# Shaping a minibinder against phosphoheptose isomerase

The target was phosphoheptose isomerase: MKIYVDIDNTICKTEGMDYSKSSPIFANIEKINKLYDSGNEIIYWTARGSITKIDHFELTEKQLKKWNCKYHKLSVGQKPYYDLLICDKTKRIEEI

The starting binder, the first baseline, was: SEARRILRRLLGLSAEVLSASTVRRLARRLRGPESPQQIGEAVYLILKEAGARVAEEVRRRADSMGISERNREIVKAAADMVIKQAQQ

Structure prediction before any mutation:
Amino acid sequence: MKIYVDIDNTICKTEGMDYSKSSPIFANIEKINKLYDSGNEIIYWTARGSITKIDHFELTEKQLKKWNCKYHKLSVGQKPYYDLLICDKTKRIEEI
Amino acid sequence: SEARRILRRLLGLSAEVLSASTVRRLARRLRGPESPQQIGEAVYLILKEAGARVAEEVRRRADSMGISERNREIVKAAADMVIKQAQQ
Repeated sequence: MKIYVDIDNTICKTEGMDYSKSSPIFANIEKINKLYDSGNEIIYWTARGSITKIDHFELTEKQLKKWNCKYHKLSVGQKPYYDLLICDKTKRIEEI
Repeated sequence: SEARRILRRLLGLSAEVLSASTVRRLARRLRGPESPQQIGEAVYLILKEAGARVAEEVRRRADSMGISERNREIVKAAADMVIKQAQQ
């Protein structure tokens, strides 16, 4: 399956935009790594920098590596901000 | 929302140094940030446009803005980032 996974407040705890201070949520990272190991395509994506236009790709990539996140692709700054997503294809991280 | 009050206050302070057209464009672009991440990026953008002096004023006043501790820290952190970048 092709699975997009959010980063901030999904696999790490982030307050504001000092992304260098984000702290990993290893229980959630392990859930995603199990999906990866089951043969799914894992794409991490984030809205980091979508408002400021600051390029957070290198920081985010280093964090995913440091936290031992398994994934196929990383997309930074392309995820839109939204307050609520109404969709037929979604799960909250707590549901898996 | 507290986010809207924060952004309105910061745009008001910035209006002393920014043109009315710039303030209007920022206000339109920044409608609707509600998450801590969105608030942080919106605050940074306003203060980056307004300059380090406004960022320093906001940094100094953050504890007296009548906002939650979480949003105070977000505002302070964004202001600090603007101030630090201006010193490069």

All structures and binding effects described here were predicted by computation, not measured.

## Helix 3 and the target surface

Round 1 swapped the binder's Tyr44, which rested against the target's Met17, Thr52 and Ile54, for serine. Tyr44Ser was predicted to be harmful. No reliable pose emerged, probably because serine is too small to cover the surface the ring had covered.

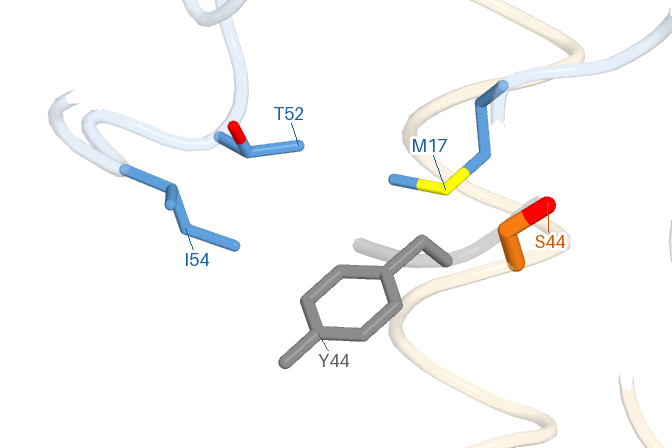
Tyr44Ser beside target Met17, Thr52 and Ile54, with the old side chain gray, the new one orange and target residues blue. Each close-up shows one of several predicted models, with close polar atoms joined by dashes; only those that persist from model to model count as bonds in the text.

Round 2 paired Gln37Glu with Gln38Asn. Gln37 lay against target Asp8 and hydrogen-bonded to target Tyr19, while Gln38 touched target Ile51 and Tyr81. Predicted affinity fell, and the binder's placement became uncertain. A negative charge near Asp8 or a shorter reach at position 38 could have been responsible.

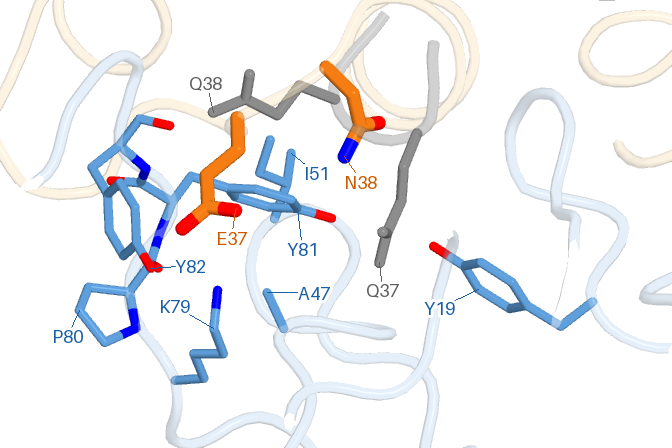
Gln37Glu and Gln38Asn laid onto the earlier pose, near target Tyr19, Ile51 and Tyr81.

## Helices 3 and 5 around the target's Glu15 loop

Round 3 tried Glu73Arg on helix 5, where the glutamate had no lasting contact with the target. The variant was predicted to bind more tightly and became the baseline. Arg73 formed a salt bridge with target Glu15, taking over from the binder's Arg70, and the binder's Ile74 also settled against Glu15. Reversing the charge probably turned repulsion into attraction.

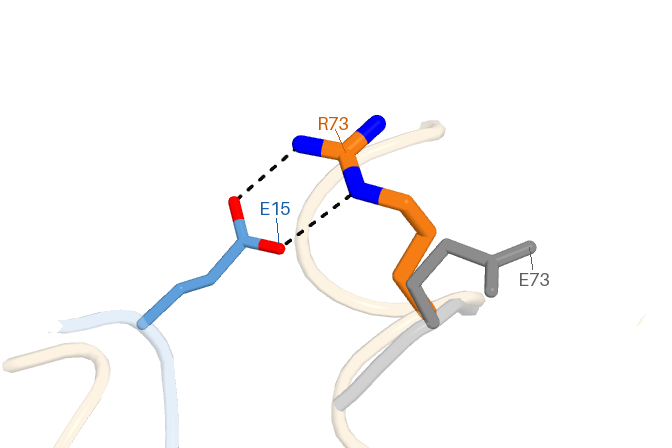
Glu73Arg beside target Glu15.

Round 4 combined Gly40Ala, at a helix 3 position that grazed target Gly16 and Met17, with Arg73Tyr at the new salt bridge. Predicted affinity fell sharply, with no dependable pose. Tyrosine lacks the positive charge, and alanine may have crowded the loop, but their effects could not be separated.

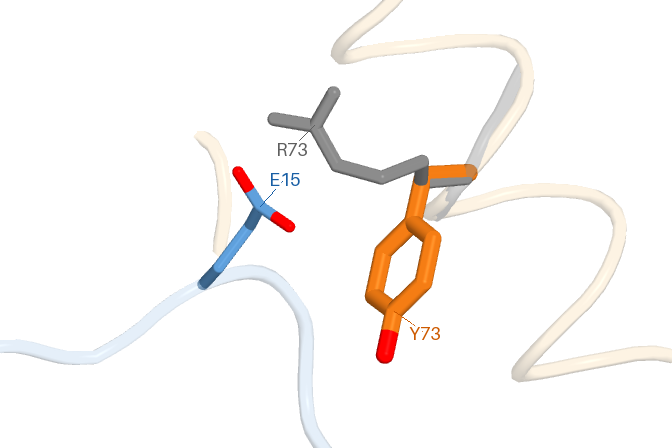
Arg73Tyr laid onto the earlier pose, beside target Glu15.

Round 5 made Gln38Leu, next to target Ile51 and Tyr81, together with Glu41Arg. On helix 3, Glu41 lay against target Met17 and hydrogen-bonded to the target's Tyr19 and the backbone of Gly49, Ile51 and Thr52. The pair was predicted to be very harmful, and the binder found no clear position. Backbone NH groups in a loop can cradle a carboxylate, so a long, positive arginine plausibly fitted poorly, though the leucine may have contributed.

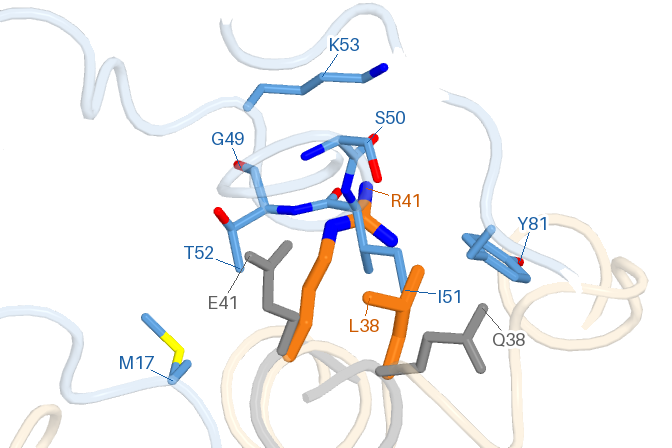
Glu41Arg and Gln38Leu laid onto the earlier pose, near target Met17, Gly49 to Lys53, and Tyr81.

In round 6, Ile74Met changed a helix 5 residue that sat against target Glu15 and Gly16. This design was predicted to bind much more weakly and had no trustworthy pose. Both side chains are hydrophobic, which suggests that isoleucine's compact, branched shape mattered.

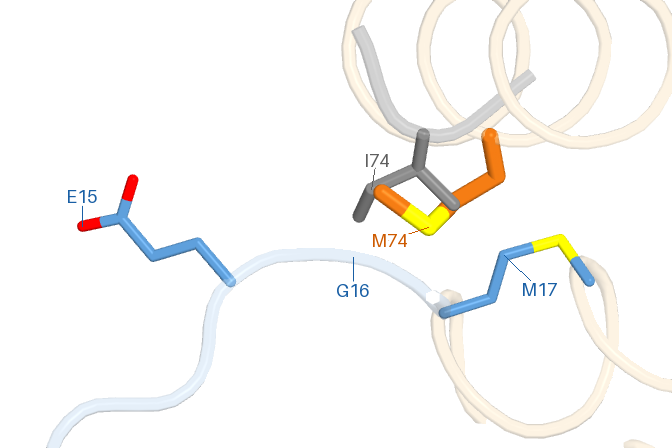
Ile74Met beside target Glu15, Gly16 and Met17.

Further along helix 5, round 7 tested Met81Glu, where the methionine leaned on target Met17. Predicted affinity dropped steeply, leaving the complex poorly defined. The swap likely traded a hydrophobic contact for a charge that is costly to bury.

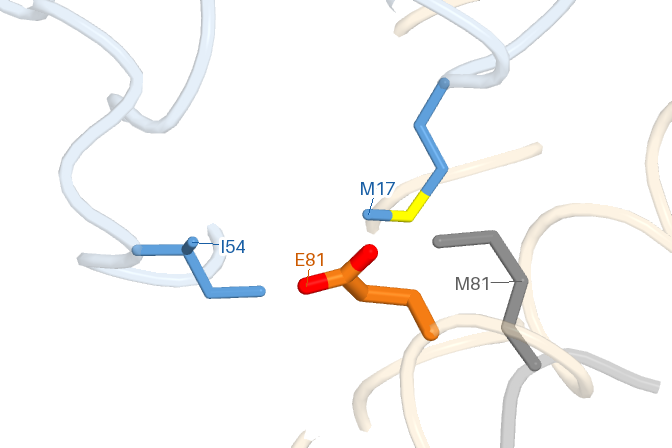
Met81Glu near target Met17 and Ile54.

## The contact face of helix 3

Round 8 introduced Gly40Tyr where the binder brushed target Gly16 and Met17. The swap was predicted to be strongly harmful. No convincing pose remained, perhaps because the helix passed too close to the target to admit a ring.

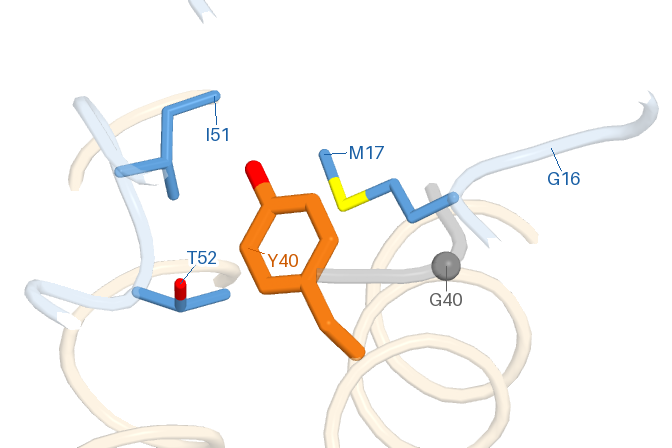
Gly40Tyr among target Gly16, Met17, Ile51 and Thr52.

Round 9 made Gln37Leu, replacing an amide that in this baseline hydrogen-bonded to target Asp8 and Tyr19. Predicted affinity fell a long way, and the binder could not be placed reliably. Leucine is similar in size but its side chain cannot hydrogen-bond, which likely explains the loss.

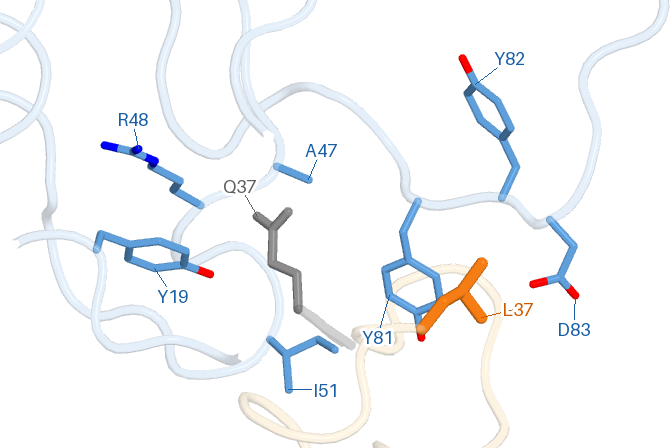
Gln37Leu laid onto the earlier pose, near target Tyr19, Ala47 and Tyr81.

Round 10 shortened the acid held by target Tyr19 and the Gly49 to Thr52 backbone, using Glu41Asp. The variant was predicted to bind far more weakly, with no settled pose. Charge alone was apparently insufficient: one carbon shorter, aspartate probably could not reach the same partners.

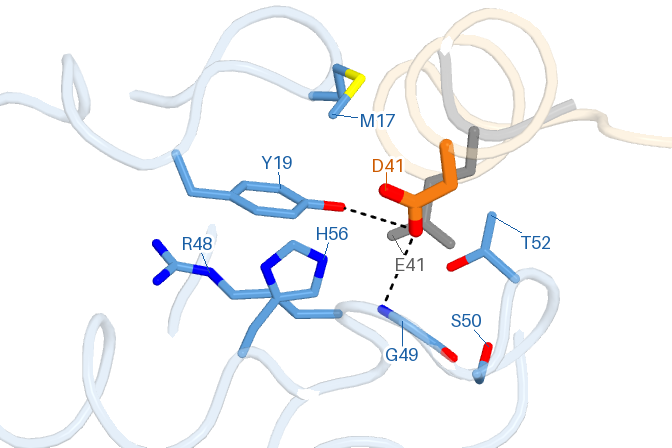
Glu41Asp near target Tyr19, Gly49, Ser50 and Thr52.

Round 11 tried Gln38Trp at the contact with target Ile51 and Tyr81. Predicted affinity rose, and the swap joined Glu73Arg in the baseline. Trp38 kept both partners, and its broad ring probably covered them better. Elsewhere in the binder, Pro33 gained contacts with target Tyr81, Tyr82 and Asp83, while Gln37 lost its hydrogen bond to target Tyr19.

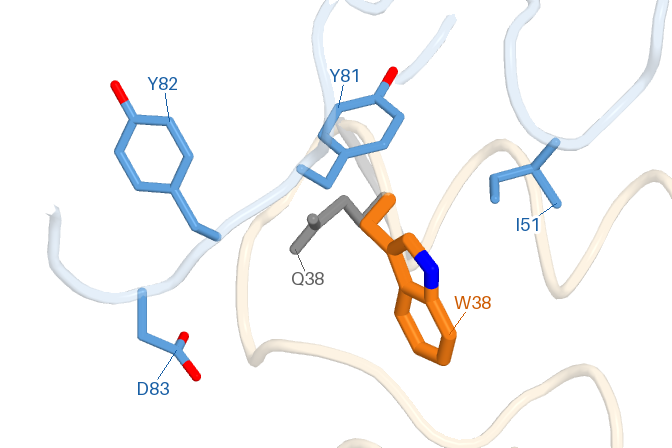
Gln38Trp beside target Ile51, Tyr81, Tyr82 and Asp83.

Round 12 enlarged two small residues with Gly40Arg and Ala42Leu. The originals had only skimmed target Met17 and Ile51, respectively. Together the swaps were predicted to be very harmful, and no clear binding arrangement emerged. Crowding at position 40 would fit the Gly40Tyr result, although the leucine's share was unknown.

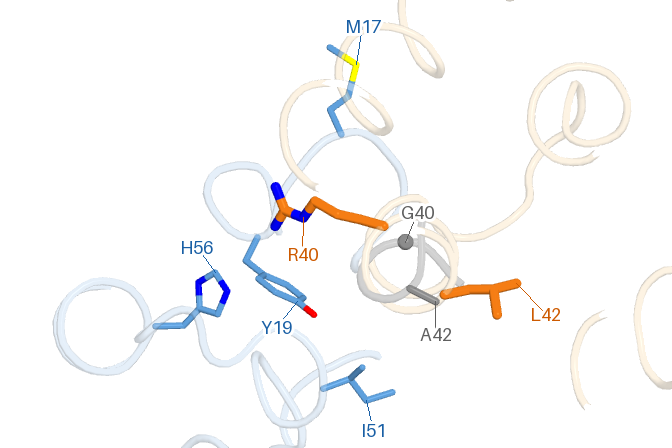
Gly40Arg and Ala42Leu near target Met17, Tyr19, Ile51 and His56.

Round 13 combined Gln37Leu and Arg73Tyr. Gln37 now hydrogen-bonded to the backbone of target Thr14 and Glu15, and Arg73 still paired with that glutamate's charge. Predicted affinity plunged, and the pose was unresolved. Losing both polar attachments was a likely cause, though Gln37Leu alone had already done badly.

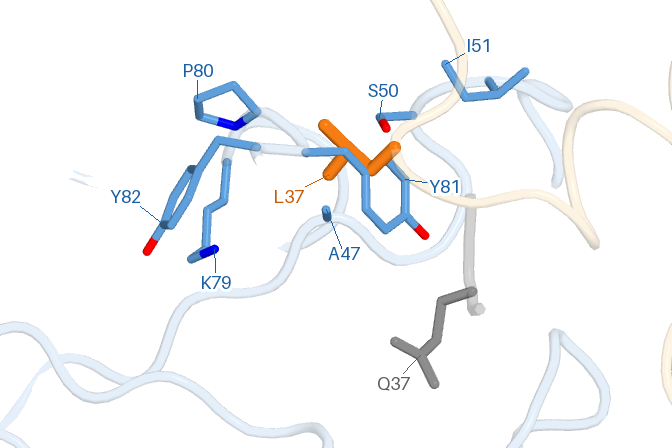
Gln37Leu laid onto the earlier pose, near target Ala47, Ile51 and Tyr81.

Round 14 brought together Pro33Tyr, in the binder loop touching target Tyr81 to Asp83, and Glu41Asn. Glu41's hydrogen bonds by now also reached target Tyr81 and the Ser50 backbone. The design was predicted to bind much more weakly and lacked a credible pose. Asparagine has neither glutamate's reach nor its charge, which may have been enough, but the tyrosine was never tested separately.

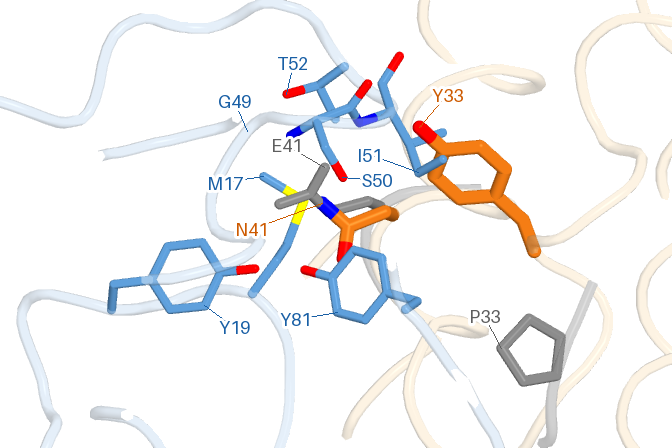
Glu41Asn and Pro33Tyr laid onto the earlier pose, near target Tyr19, Gly49 to Thr52, and Tyr81.

Round 15 replaced the same hydrogen-bonding glutamate and its neighbor, which lightly touched target Ile51, through Glu41Pro and Ala42Gly. The combination was predicted to be severely harmful, with no reliable placement. Besides removing the carboxylate, it may have destabilized helix 3, since proline and glycine both disfavor helices.

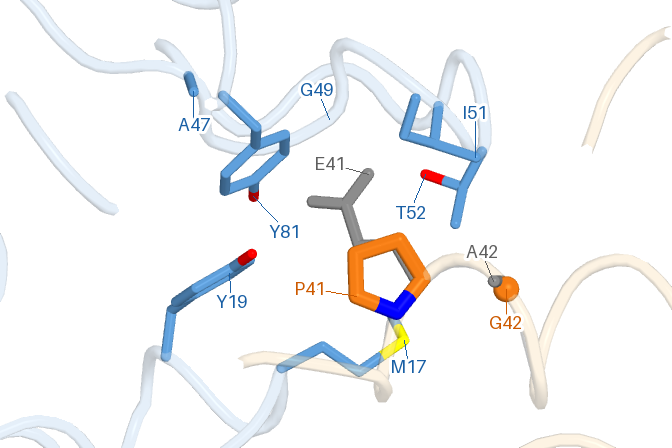
Glu41Pro and Ala42Gly laid onto the earlier pose, near target Tyr19, Gly49, Ile51 and Thr52.

## The rim and the surrounding scaffold

Round 16 made Leu7Met on helix 1 and Gln85Glu on helix 5, neither at a position in steady contact with the target. The pair was predicted to be helpful and entered the baseline. The new residues made no lasting contact either, so the interface did not explain the gain.

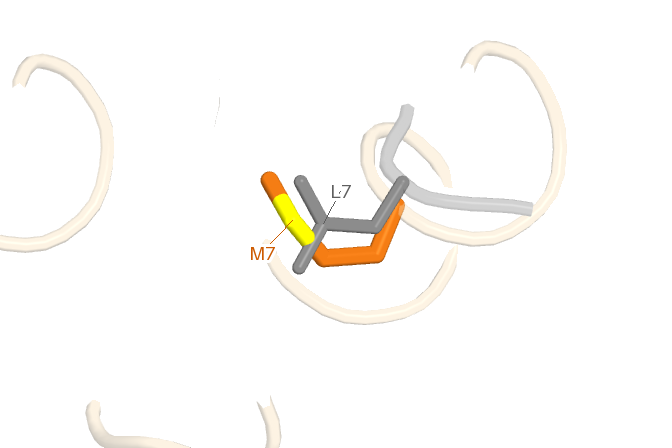
Leu7Met, with no target residue close enough to draw.

Round 17 joined Leu30Val, on helix 2 at the edge of target Ile51, with Pro33Ala, where the proline lay against target Tyr81, Tyr82 and Asp83. Predicted affinity rose, and both swaps were kept. Val30 and Ala33 made only glancing contacts, but the binder's Ser35 gained hydrogen bonds to target Asp83, replacing one from its own neighbor Glu34. The binder's Gln37 regained its bond to target Asp8 while letting go of target Thr14 and Tyr81. The loop may have relaxed into a better fit, though neither swap could be credited alone.

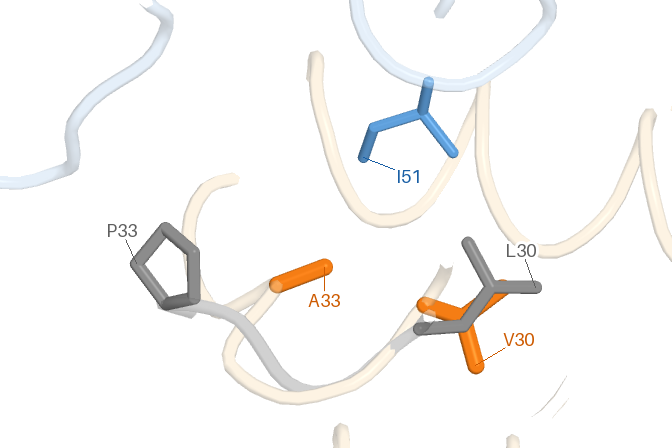
Pro33Ala and Leu30Val near target Ile51, with the old binder laid onto the new pose.

## Helix 3 beside target Ile51 and Tyr19

Round 18 tested Leu45Met, where the leucine only just reached target Ile51. Predicted affinity fell sharply. Met45 made fuller contact with Ile51, but hydrogen bonds were lost from binder Ser35, Gln37 and Trp38 to target Asp83, Glu15 and Tyr82, respectively. One closer contact may have nudged the rest of the interface out of line.

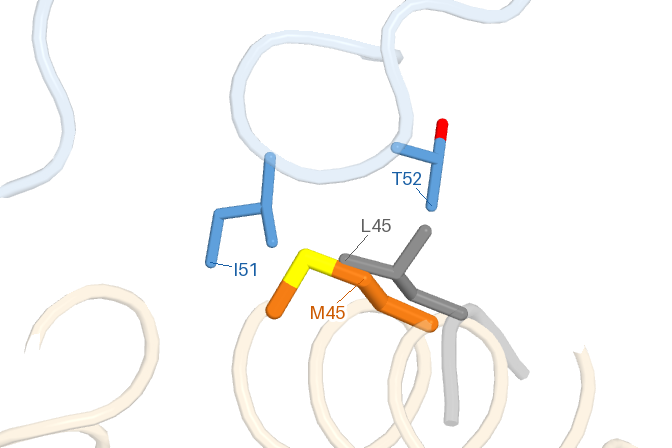
Leu45Met beside target Ile51 and Thr52.

Round 19 tried Gln37His, where the glutamine hydrogen-bonded to target Asp8 and Tyr19 and, backbone to backbone, to target Glu15. The swap was predicted to be very harmful. His37 merely rested against target Gly16, and the binder's Met81 lost contact with target Asp18. A rigid ring probably could not reproduce the flexible amide's bonding geometry.

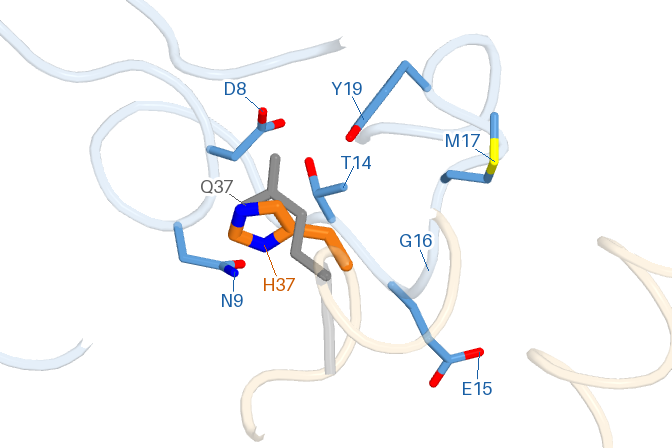
Gln37His near target Asp8, Glu15, Gly16 and Tyr19.

## The whole interface

The best design came from round 17 and carried Leu7Met, Leu30Val, Pro33Ala, Gln38Trp, Glu73Arg and Gln85Glu. It had a confidently modelled interface and was predicted to bind far more tightly than the start.

Its sequence was: SEARRIMRRLLGLSAEVLSASTVRRLARRVRGAESPQWIGEAVYLILKEAGARVAEEVRRRADSMGISERNRRIVKAAADMVIKEAQQ

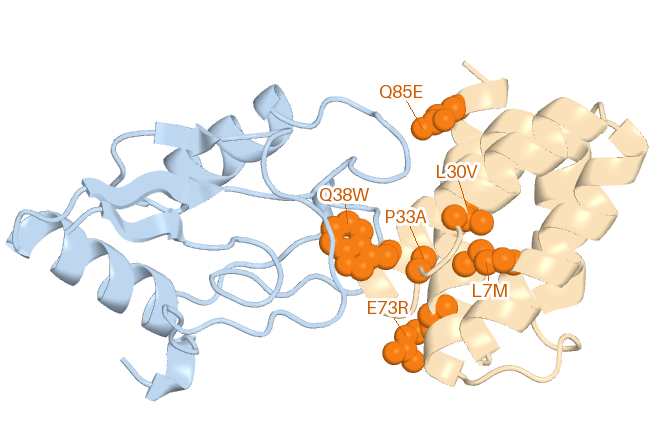
The final complex, with the target pale blue, the binder pale orange and the changed side chains as orange spheres.

The predictions favored a binder anchored by helix 3. There, Glu41 supplied a carboxylate long enough to reach the target's Gly49 to Thr52 backbone and Tyr19, and Gln37 offered a neutral amide to target Asp8 and Tyr19. Large aromatics suited the surfaces alongside: Trp38 against target Ala47, Ile51 and Tyr81, and Tyr44 against target Met17, Thr52 and Ile54.

On helix 5, they favored a positive Arg73 opposite target Glu15, a branched Ile74 over target Gly16 and a hydrophobic Met81 by target Met17. At the rim, the favored design also had hydrogen bonds from Ser35 to target Asp83 and from Arg29 to the target's Ile51 backbone.

In the binder, the predictions argued against adding bulk at Gly40, shortening or replacing Glu41, giving up the Gln37 amide, shrinking Tyr44 to serine, putting an acid at position 81 and using methionine at 45 or 74.